# Side-chain swaps in an antibody Fv against Mediator subunit 11

The target was Mediator of RNA polymerase II transcription subunit 11.

Target sequence: MATYSLANERLRALEDIEREIGAILQNAGTVILELSKEKSNERLLDRQAAAFTASVQHVEAELSAQIRYLTQPPCAIMDSHSRKK

Starting heavy (HC) and light (LC) variable domains, each numbered sequentially: VH: QVQLQQPGTELVNPGASLKMSCKTSGYSFTAYWMHWVKQTPGQGLEWIGAILPLTGLISYSQKFKGKATLTTDTSSSTAYMQLSSLTSEDSAVYYCARNENLALDYWGQGTSVTVSS VL: QIVLTQSPSSLAVSVGEKVTLSCKSSQSLVLFLSQKNALAWYQQKSGRSPKLLLHWASTRASGVPDRFTGSGSGTDFTLTISSVKAEDLAVYYCQQHLGYPITFGGGTKLEIK

Predicted complex (target, then binder):
């Protein structure tokens, strides 16, 4: 049960990263549409670019944490799985 | 300019629930993670959790799951934290803070919560 | 969870002295693409909320005096105050953001003699 709960938490973290990436892509689409206008709202574009950068930084941090887990020694990974009953 | 406004003090009875606010201005509220941090006298800073209003994504510290509930109201650019089943151990100062550059760059003034014994 | 250990827990120094505060992480804080360190430093004066001093381990936040410098990489980080002023009386915290949960160090209390 504890090992099963940890696996679910990790899967949920990966799903949350995927959702945040989706939001980044939607934001990028909004920026592209605004840039296609004859006269773009520069203040809006600056805010959208800042938000985009902040989300990308956060996704990098969450992914780095997941990659750190995957690069653990095999014994540590094996111990996590061996808790199954 | 970025501002996070919190109520200054709350006095509450044991066993009650408390919902506190963090009203923001001066930035795109939905695009940044909002964090909540607990500080007790003589103890350091404890991370409670964070919410991204744009997506509704929430992460809680394991210690505060079941104790704290994070919500937002995007129409008023306000974040909320509800603490349930209050005890004297919940007496603390609670901060909201915005995340940028993987750091908490703007903090509210803090809400001092006292749970009467 | 990532544990941050700060040392010393407290110290007292005279105005004008140099101080070095340590923050050690139980695992590397290097981000895999940008290679930046996800570490921040905060100053908290009595009765006030924390104030961001540094992010990315060594980048000063806006308005922070240049006597505050950050250094270190991976697991070992330091905050240096080159010439302490009376207004530097505070508790100093480090914080990591290598994914959730984020964590803080226990703090270092700096007193002025």
């Amino acid at each position: 049960m504890a090992t099963y709960s940890l696996a679910n938490e990790r899967l949920r973290a990966l799903e949350d990263i995927e959702r945040e990436i989706g939001a980044i892509l939607q934001n990028a689409g909004t920026v592209i549409l605004e840039l296609s206008k004859e006269k773009s709202n520069e203040r809006l574009l600056d805010r959208q670019a800042a938000a985009f950068t902040a989300s990308v930084q956060h996704v990098e941090a969450e992914l780095s944490a997941q990659i750190r887990y995957l690069t653990q020694p095999p014994c540590a990974i094996m111990d996590s799985h061996s808790r199954k009953k | 300019q970025v501002q996070l406004q919190q109520p200054g003090t709350e006095l509450v009875n044991p066993g009650a629930s408390l919902k506190m606010s963090c009203k923001t201005s001066g930035y795109s509220f939905t695009a940044y993670w909002m964090h909540w941090v607990k500080q007790t006298p003589g103890q350091g800073l404890e991370w409670i959790g964070a919410i991204l209003p744009l997506t509704g994504l929430i992460s809680y510290s394991q210690k505060f799951k079941g104790k704290a509930t994070l919500t937002t109201d995007t129409s008023s650019s306000t974040a909320y934290m509800q603490l349930s089943s209050l005890t004297s151990e919940d007496s603390a100062v609670y901060y909201c803070a915005r995340n940028e550059n993987l750091a908490l760059d703007y903090w509210g003034q803090g809400t001092s919560v006292t749970v009467s014994s | 969870q990532i544990v941050l250990t700060q040392s010393p827990s407290s110290l007292a120094v005279s105005v004008g002295e140099k101080v070095t505060l340590s923050c050690k992480s139980s695992q590397s804080l290097v981000l895999f693409l940008s290679q930046k360190n996800a570490l921040a430093w905060y100053q908290q004066k009595s009765g006030r909320s924390p104030k961001l001093l540094l992010h990315w381990a060594s980048t000063r936040a806006s308005g922070v005096p240049d006597r505050f410098t950050g250094s270190g990489s991976g697991t070992d980080f330091t905050l240096t105050i080159s010439s302490v002023k009376a207004e530097d009386l505070a508790v100093y915290y480090c914080q990591q953001h290598l994914g959730y949960p984020i964590t803080f160090g226990g703090g270092t209390k700096l007193e002025i003699k």

All structures and binding effects described here were predicted by computation, and none was measured.

## Trial 1: LC F32S/W56D

After LC F32S/W56D, predicted binding moved downward from the baseline, the starting design. LC F32 had rested against target L63, S64 and I67, whereas serine kept only the backbone hydrogen bond to S64. Aspartate at LC 56 lost tryptophan's contact with target Q57. Removing two aromatic surfaces probably left less of the target buried, and both swaps were dropped.

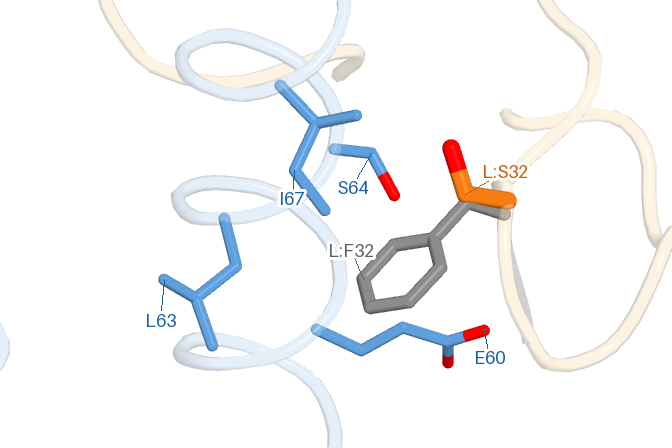
LC F32S near target L63, S64 and I67, with the old side chain gray, the new one orange and target residues blue. The close-ups each come from a single predicted structure, whose polar contacts are dashed; only those that persist from model to model count as bonds in the text.

## Trial 2: HC L57E/L102M and LC F32S

Upon HC L57E/L102M and LC F32S, the modelled complex formed far less readily. The two HC leucines had touched target D16, R19, E20 and A61. The variant could not be placed reliably, but glutamate at HC 57 may have been repelled by target D16 and E20. The baseline stood.

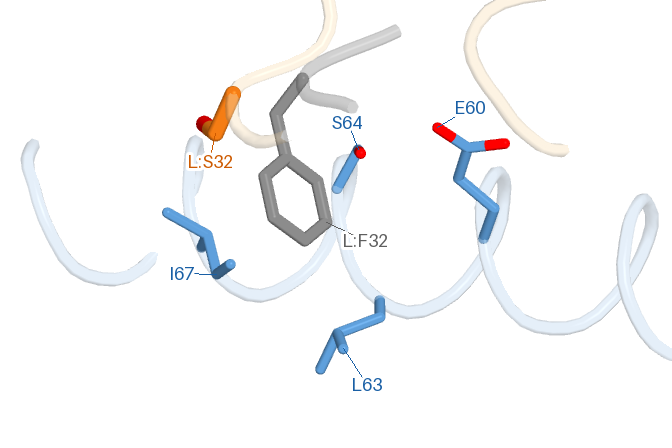
LC F32S beside target E60, L63, S64 and I67.

## Trial 3: LC F32Y/L98I/G99F

When LC F32Y/L98I/G99F was applied, predicted binding fell sharply, and the swaps were discarded. LC L98 had lain against target A65, while LC G99 grazed A61, E62 and A65. A ring replacing glycine may have crowded this helix, although no dependable structure emerged to separate the three effects.

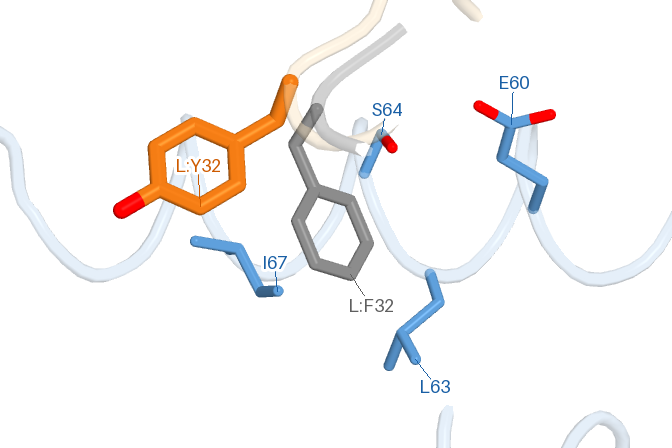
LC F32Y beside target L63, S64 and I67.

## Trial 4: LC L31T/Q35K

With LC L31T/Q35K in place, the binder greatly underperformed the baseline in the prediction. LC L31 had covered target E60 and A61, and LC Q35 had brushed E60. The new contacts were uncertain, but threonine plausibly offered too little nonpolar surface. Neither swap was kept.

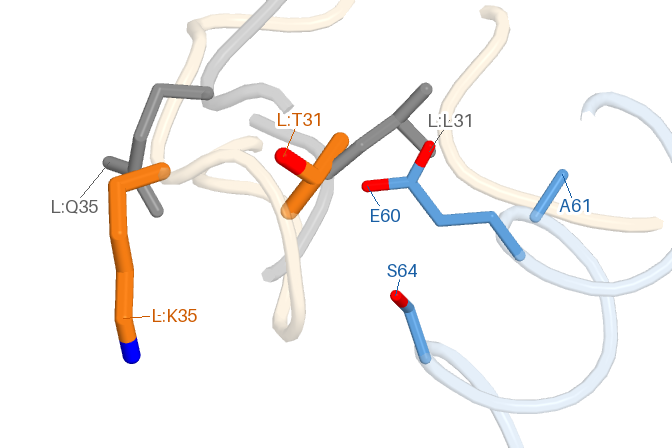
LC L31T/Q35K near target E60, A61 and S64.

## Trial 5: HC N101L and LC L98E/G99S

Per the model, binding after HC N101L and LC L98E/G99S moved far below the baseline, which was retained. No trustworthy arrangement was found. Leucine's side chain could not have reproduced the hydrogen bond from HC N101 to target Q57, and glutamate at LC 98 was probably a poor partner for nonpolar target A65.

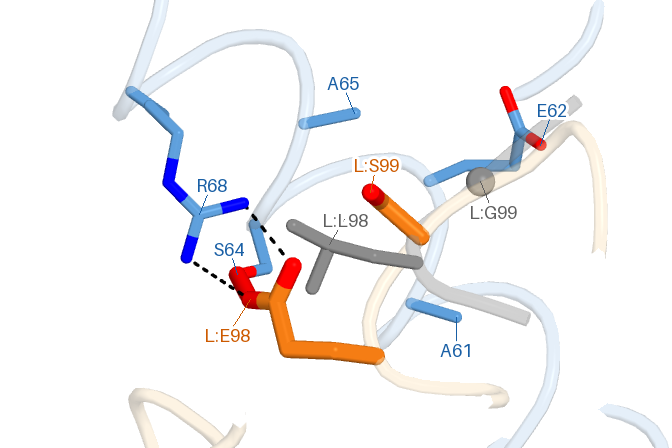
LC L98E/G99S near target A61, E62 and A65.

## Trial 6: LC S28Y/L31F

Upon LC S28Y/L31F, the complex was predicted to form much less readily. The LC S28 backbone had hydrogen-bonded to target R68, and LC L31 had sat against E60 and A61. Two bulky rings may have disturbed CDR-L1, though the variant's placement was unresolved. Both swaps were dropped.

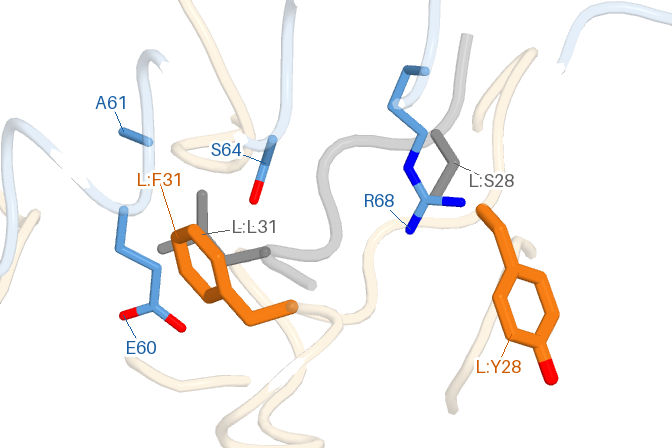
LC S28Y/L31F near target E60, A61 and R68.

## Trial 7: HC W33Y/L52F/L54F and LC H97Q

When HC W33Y/L52F/L54F and LC H97Q were applied, predicted binding went up. HC Y33 preserved tryptophan's hydrogen bonds to target E20 and H58 and added contact with A54. In CDR-H2, where both leucines had made little or no contact, HC F52 reached target A51 and A54, and HC F54 reached N27, Q48 and A51. LC Q97 only grazed target A61.

Small alanines leave room on a helix face, and the rings probably filled it, although no swap was tested alone. HC Y32 and L102 lost their respective contacts with target A54 and A61. All four swaps entered the baseline.

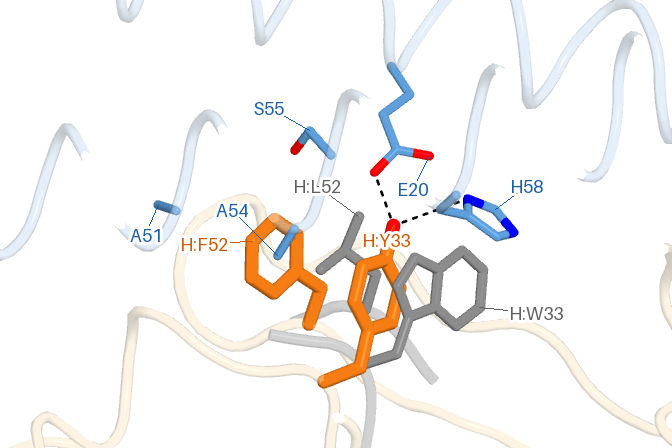
HC W33Y/L52F near target E20, A51, A54 and H58.

## Trial 8: HC L57M and LC F32L

With HC L57M and LC F32L in place, the binder outperformed the baseline in the model and replaced it. HC L57 had by then only skimmed target D16 and E20, whereas methionine settled against both, perhaps through its longer, flexible reach. LC L32 lost phenylalanine's contact with target R68 but still met S64 and I67 and kept the backbone hydrogen bond, so a ring seemed unnecessary there.

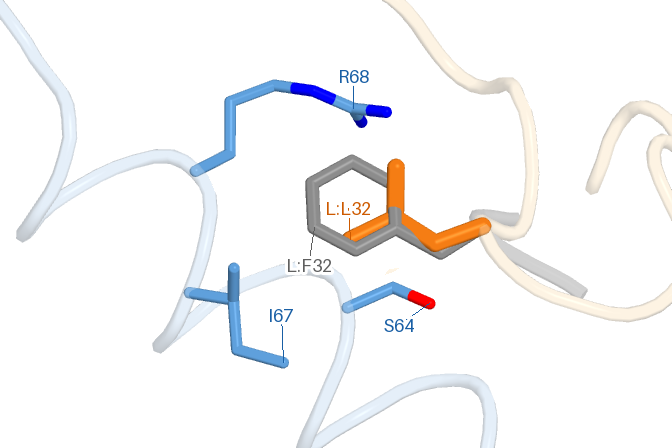
LC F32L beside target S64, I67 and R68.

## Trial 9: HC S28R/Y33D and LC L33G/L98F

After HC S28R/Y33D and LC L33G/L98F, computed binding moved steeply downward, and the baseline stood. Without a reliable structure, several causes remained possible. Aspartate removed the HC Y33 ring from target A54 and H58 and put negative charge near E20, while glycine removed the LC L33 side chain from target E60.

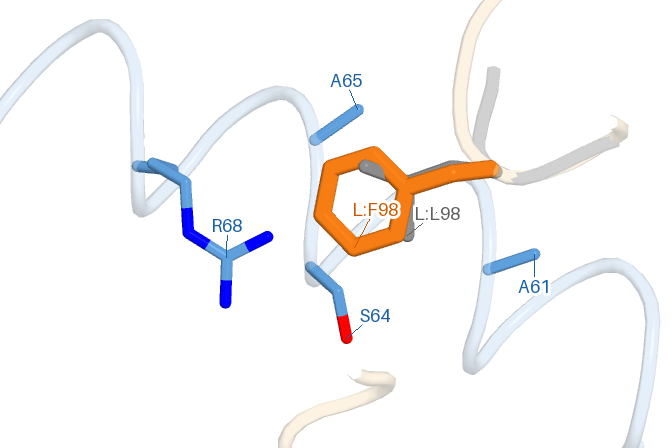
LC L98F, laid onto the earlier design's pose, near target A61, A65 and R68.

## Trial 10: LC S28E/L31A/L33F/L98K

Upon LC S28E/L31A/L33F/L98K, the modelled complex formed far less readily. LC 28 lost target R68, LC A31 kept only a faint touch on E60, and LC K98 left A65. LC F33 added target V56, and hydrogen bonds shifted elsewhere, but HC A31 lost target R47 and A51. The losses apparently outweighed the gains, and the set was discarded.

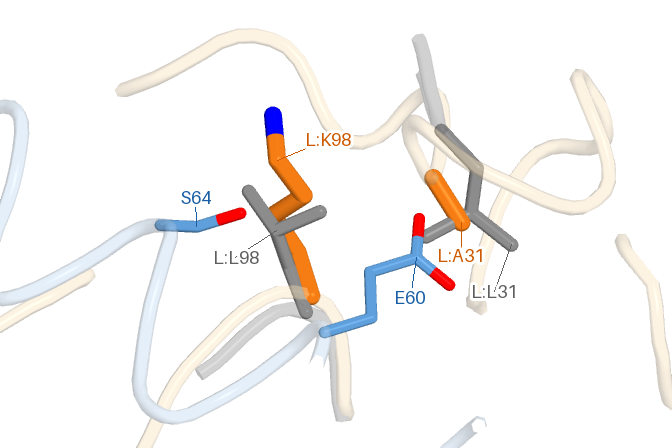
LC L31A/L98K near target E60 and S64, with the old binder laid onto the new pose.

## Trial 11: HC T30S/T55M

When HC T30S/T55M was applied, predicted binding stayed about flat. Both threonines had made only marginal contact. HC S30 now hydrogen-bonded to target R47, and HC M55 lay along R19, E20 and A23. The added contacts did not explain the level result, and the baseline was unchanged.

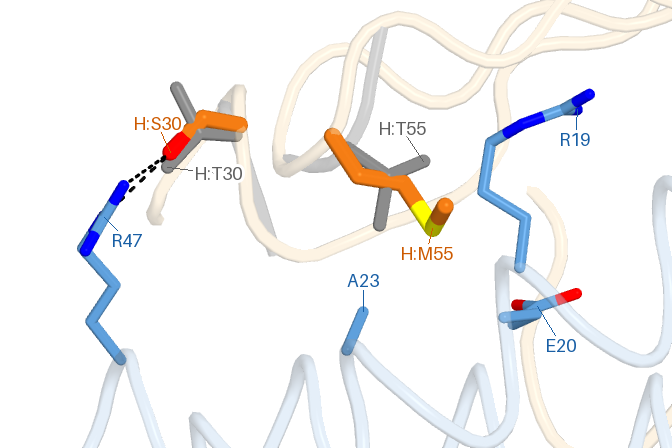
HC T30S/T55M near target R19, E20, A23 and R47.

## Trial 12: HC S28M/A31D

With HC S28M/A31D in place, the binder fell far short of the baseline in the prediction. HC M28 leaned more fully on target R47, but HC D31 retained only A50 of alanine's contacts with R47, A50 and A51. HC Y32, F54 and N101 also lost interactions. A larger, charged group probably fitted this snug site poorly, even with arginine nearby. Neither swap was kept.

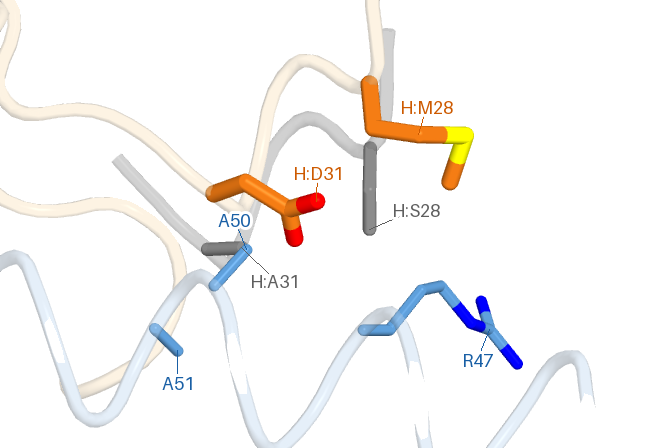
HC S28M/A31D near target R47, A50 and A51.

## Trial 13: HC S28R/L102F

Per the model, binding after HC S28R/L102F dropped far below the baseline, which remained in place. The new geometry was uncertain. Arginine may have repelled target R47, which serine had lightly touched, or phenylalanine may have been too bulky where leucine had met Q57.

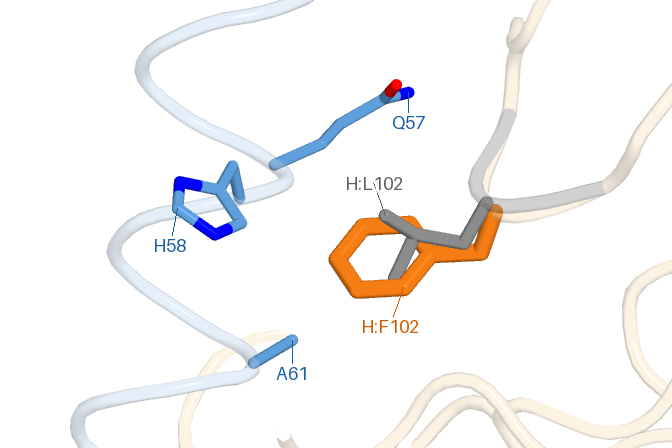
HC L102F, laid onto the earlier design's pose, near target Q57, H58 and A61.

## Trial 14: HC T30S/T55M/N101S

Upon HC T30S/T55M/N101S, the modelled complex formed about as readily, and the baseline stood. HC M55 again spanned target R19, E20 and A23, while HC S30 only grazed R47. HC S101 lost asparagine's hydrogen bonds to target Q57. Since trial 11 had fared similarly with those bonds intact, they appeared to contribute little.

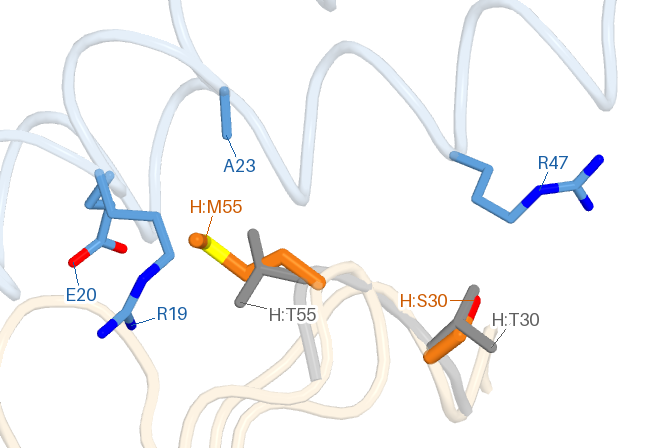
HC T30S/T55M beside target R19, E20, A23 and R47.

## Trial 15: HC T55M/D105A and LC P101S

When HC T55M/D105A and LC P101S were applied, predicted binding rose, and all three swaps were kept. HC M55 again replaced a glancing touch on target A23 with contacts to R19, E20 and A23. Neither HC 105 nor LC 101 steadily touched the target before or after.

Elsewhere, HC S28 gained contact with target R47, HC L102 met H58, and LC Q97 hydrogen-bonded to H58. HC Y33 lost target A54, and HC N101 lost its backbone bond to Q57. Because HC T55M had brought no gain in other combinations, the accompanying swaps may have helped indirectly by adjusting the CDR3 loops.

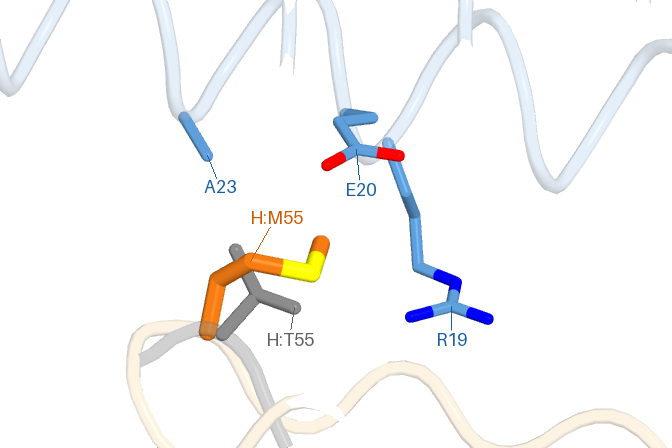
HC T55M beside target R19, E20 and A23.

## The resulting design

The best design carried HC W33Y/L52F/L54F/T55M/L57M/D105A and LC F32L/H97Q/P101S. It was predicted to bind far better than the start, with a confidently modelled interface.

Final sequences: VH: QVQLQQPGTELVNPGASLKMSCKTSGYSFTAYYMHWVKQTPGQGLEWIGAIFPFMGMISYSQKFKGKATLTTDTSSSTAYMQLSSLTSEDSAVYYCARNENLALAYWGQGTSVTVSS VL: QIVLTQSPSSLAVSVGEKVTLSCKSSQSLVLLLSQKNALAWYQQKSGRSPKLLLHWASTRASGVPDRFTGSGSGTDFTLTISSVKAEDLAVYYCQQQLGYSITFGGGTKLEIK

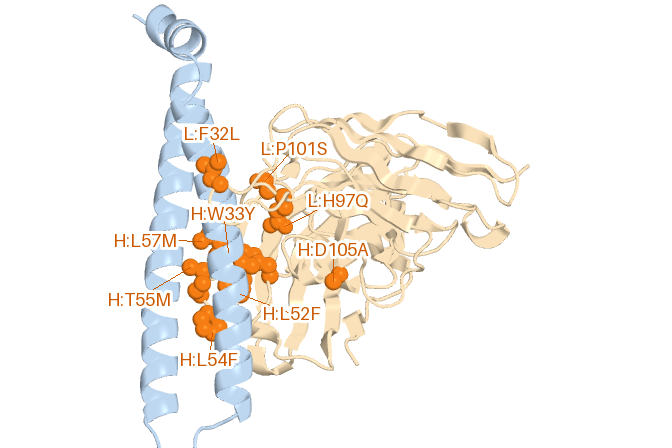
The whole final complex, with the target pale blue, the binder pale orange and side chains that differ from the start as orange spheres.

## What the predictions favored

On the heavy chain, the predictions favored aromatic rings at HC 52 and 54 over the target's alanine-rich patch, and tyrosine at HC 33 against target E20 and H58. Flexible methionines at HC 55 and 57 suited the target helix from D16 to A23, while a small alanine suited HC 31.

On the light chain, they favored leucines at LC 31, 32, 33 and 98 along target E60 to I67. CDR-L1 backbone hydrogen bonds to target E60, S64 and R68 persisted, as did the contacts of LC Y100 with H58 and E62, although that tyrosine was never varied.

The predictions disfavored sets that introduced charge at HC 28, 31, 33 or 57 or at LC 28 or 98, replaced LC L31 or L98, shrank LC 32 to serine, or put a ring at LC 99 or HC 102. Every trial combined swaps, so these preferences for individual positions remained inferences.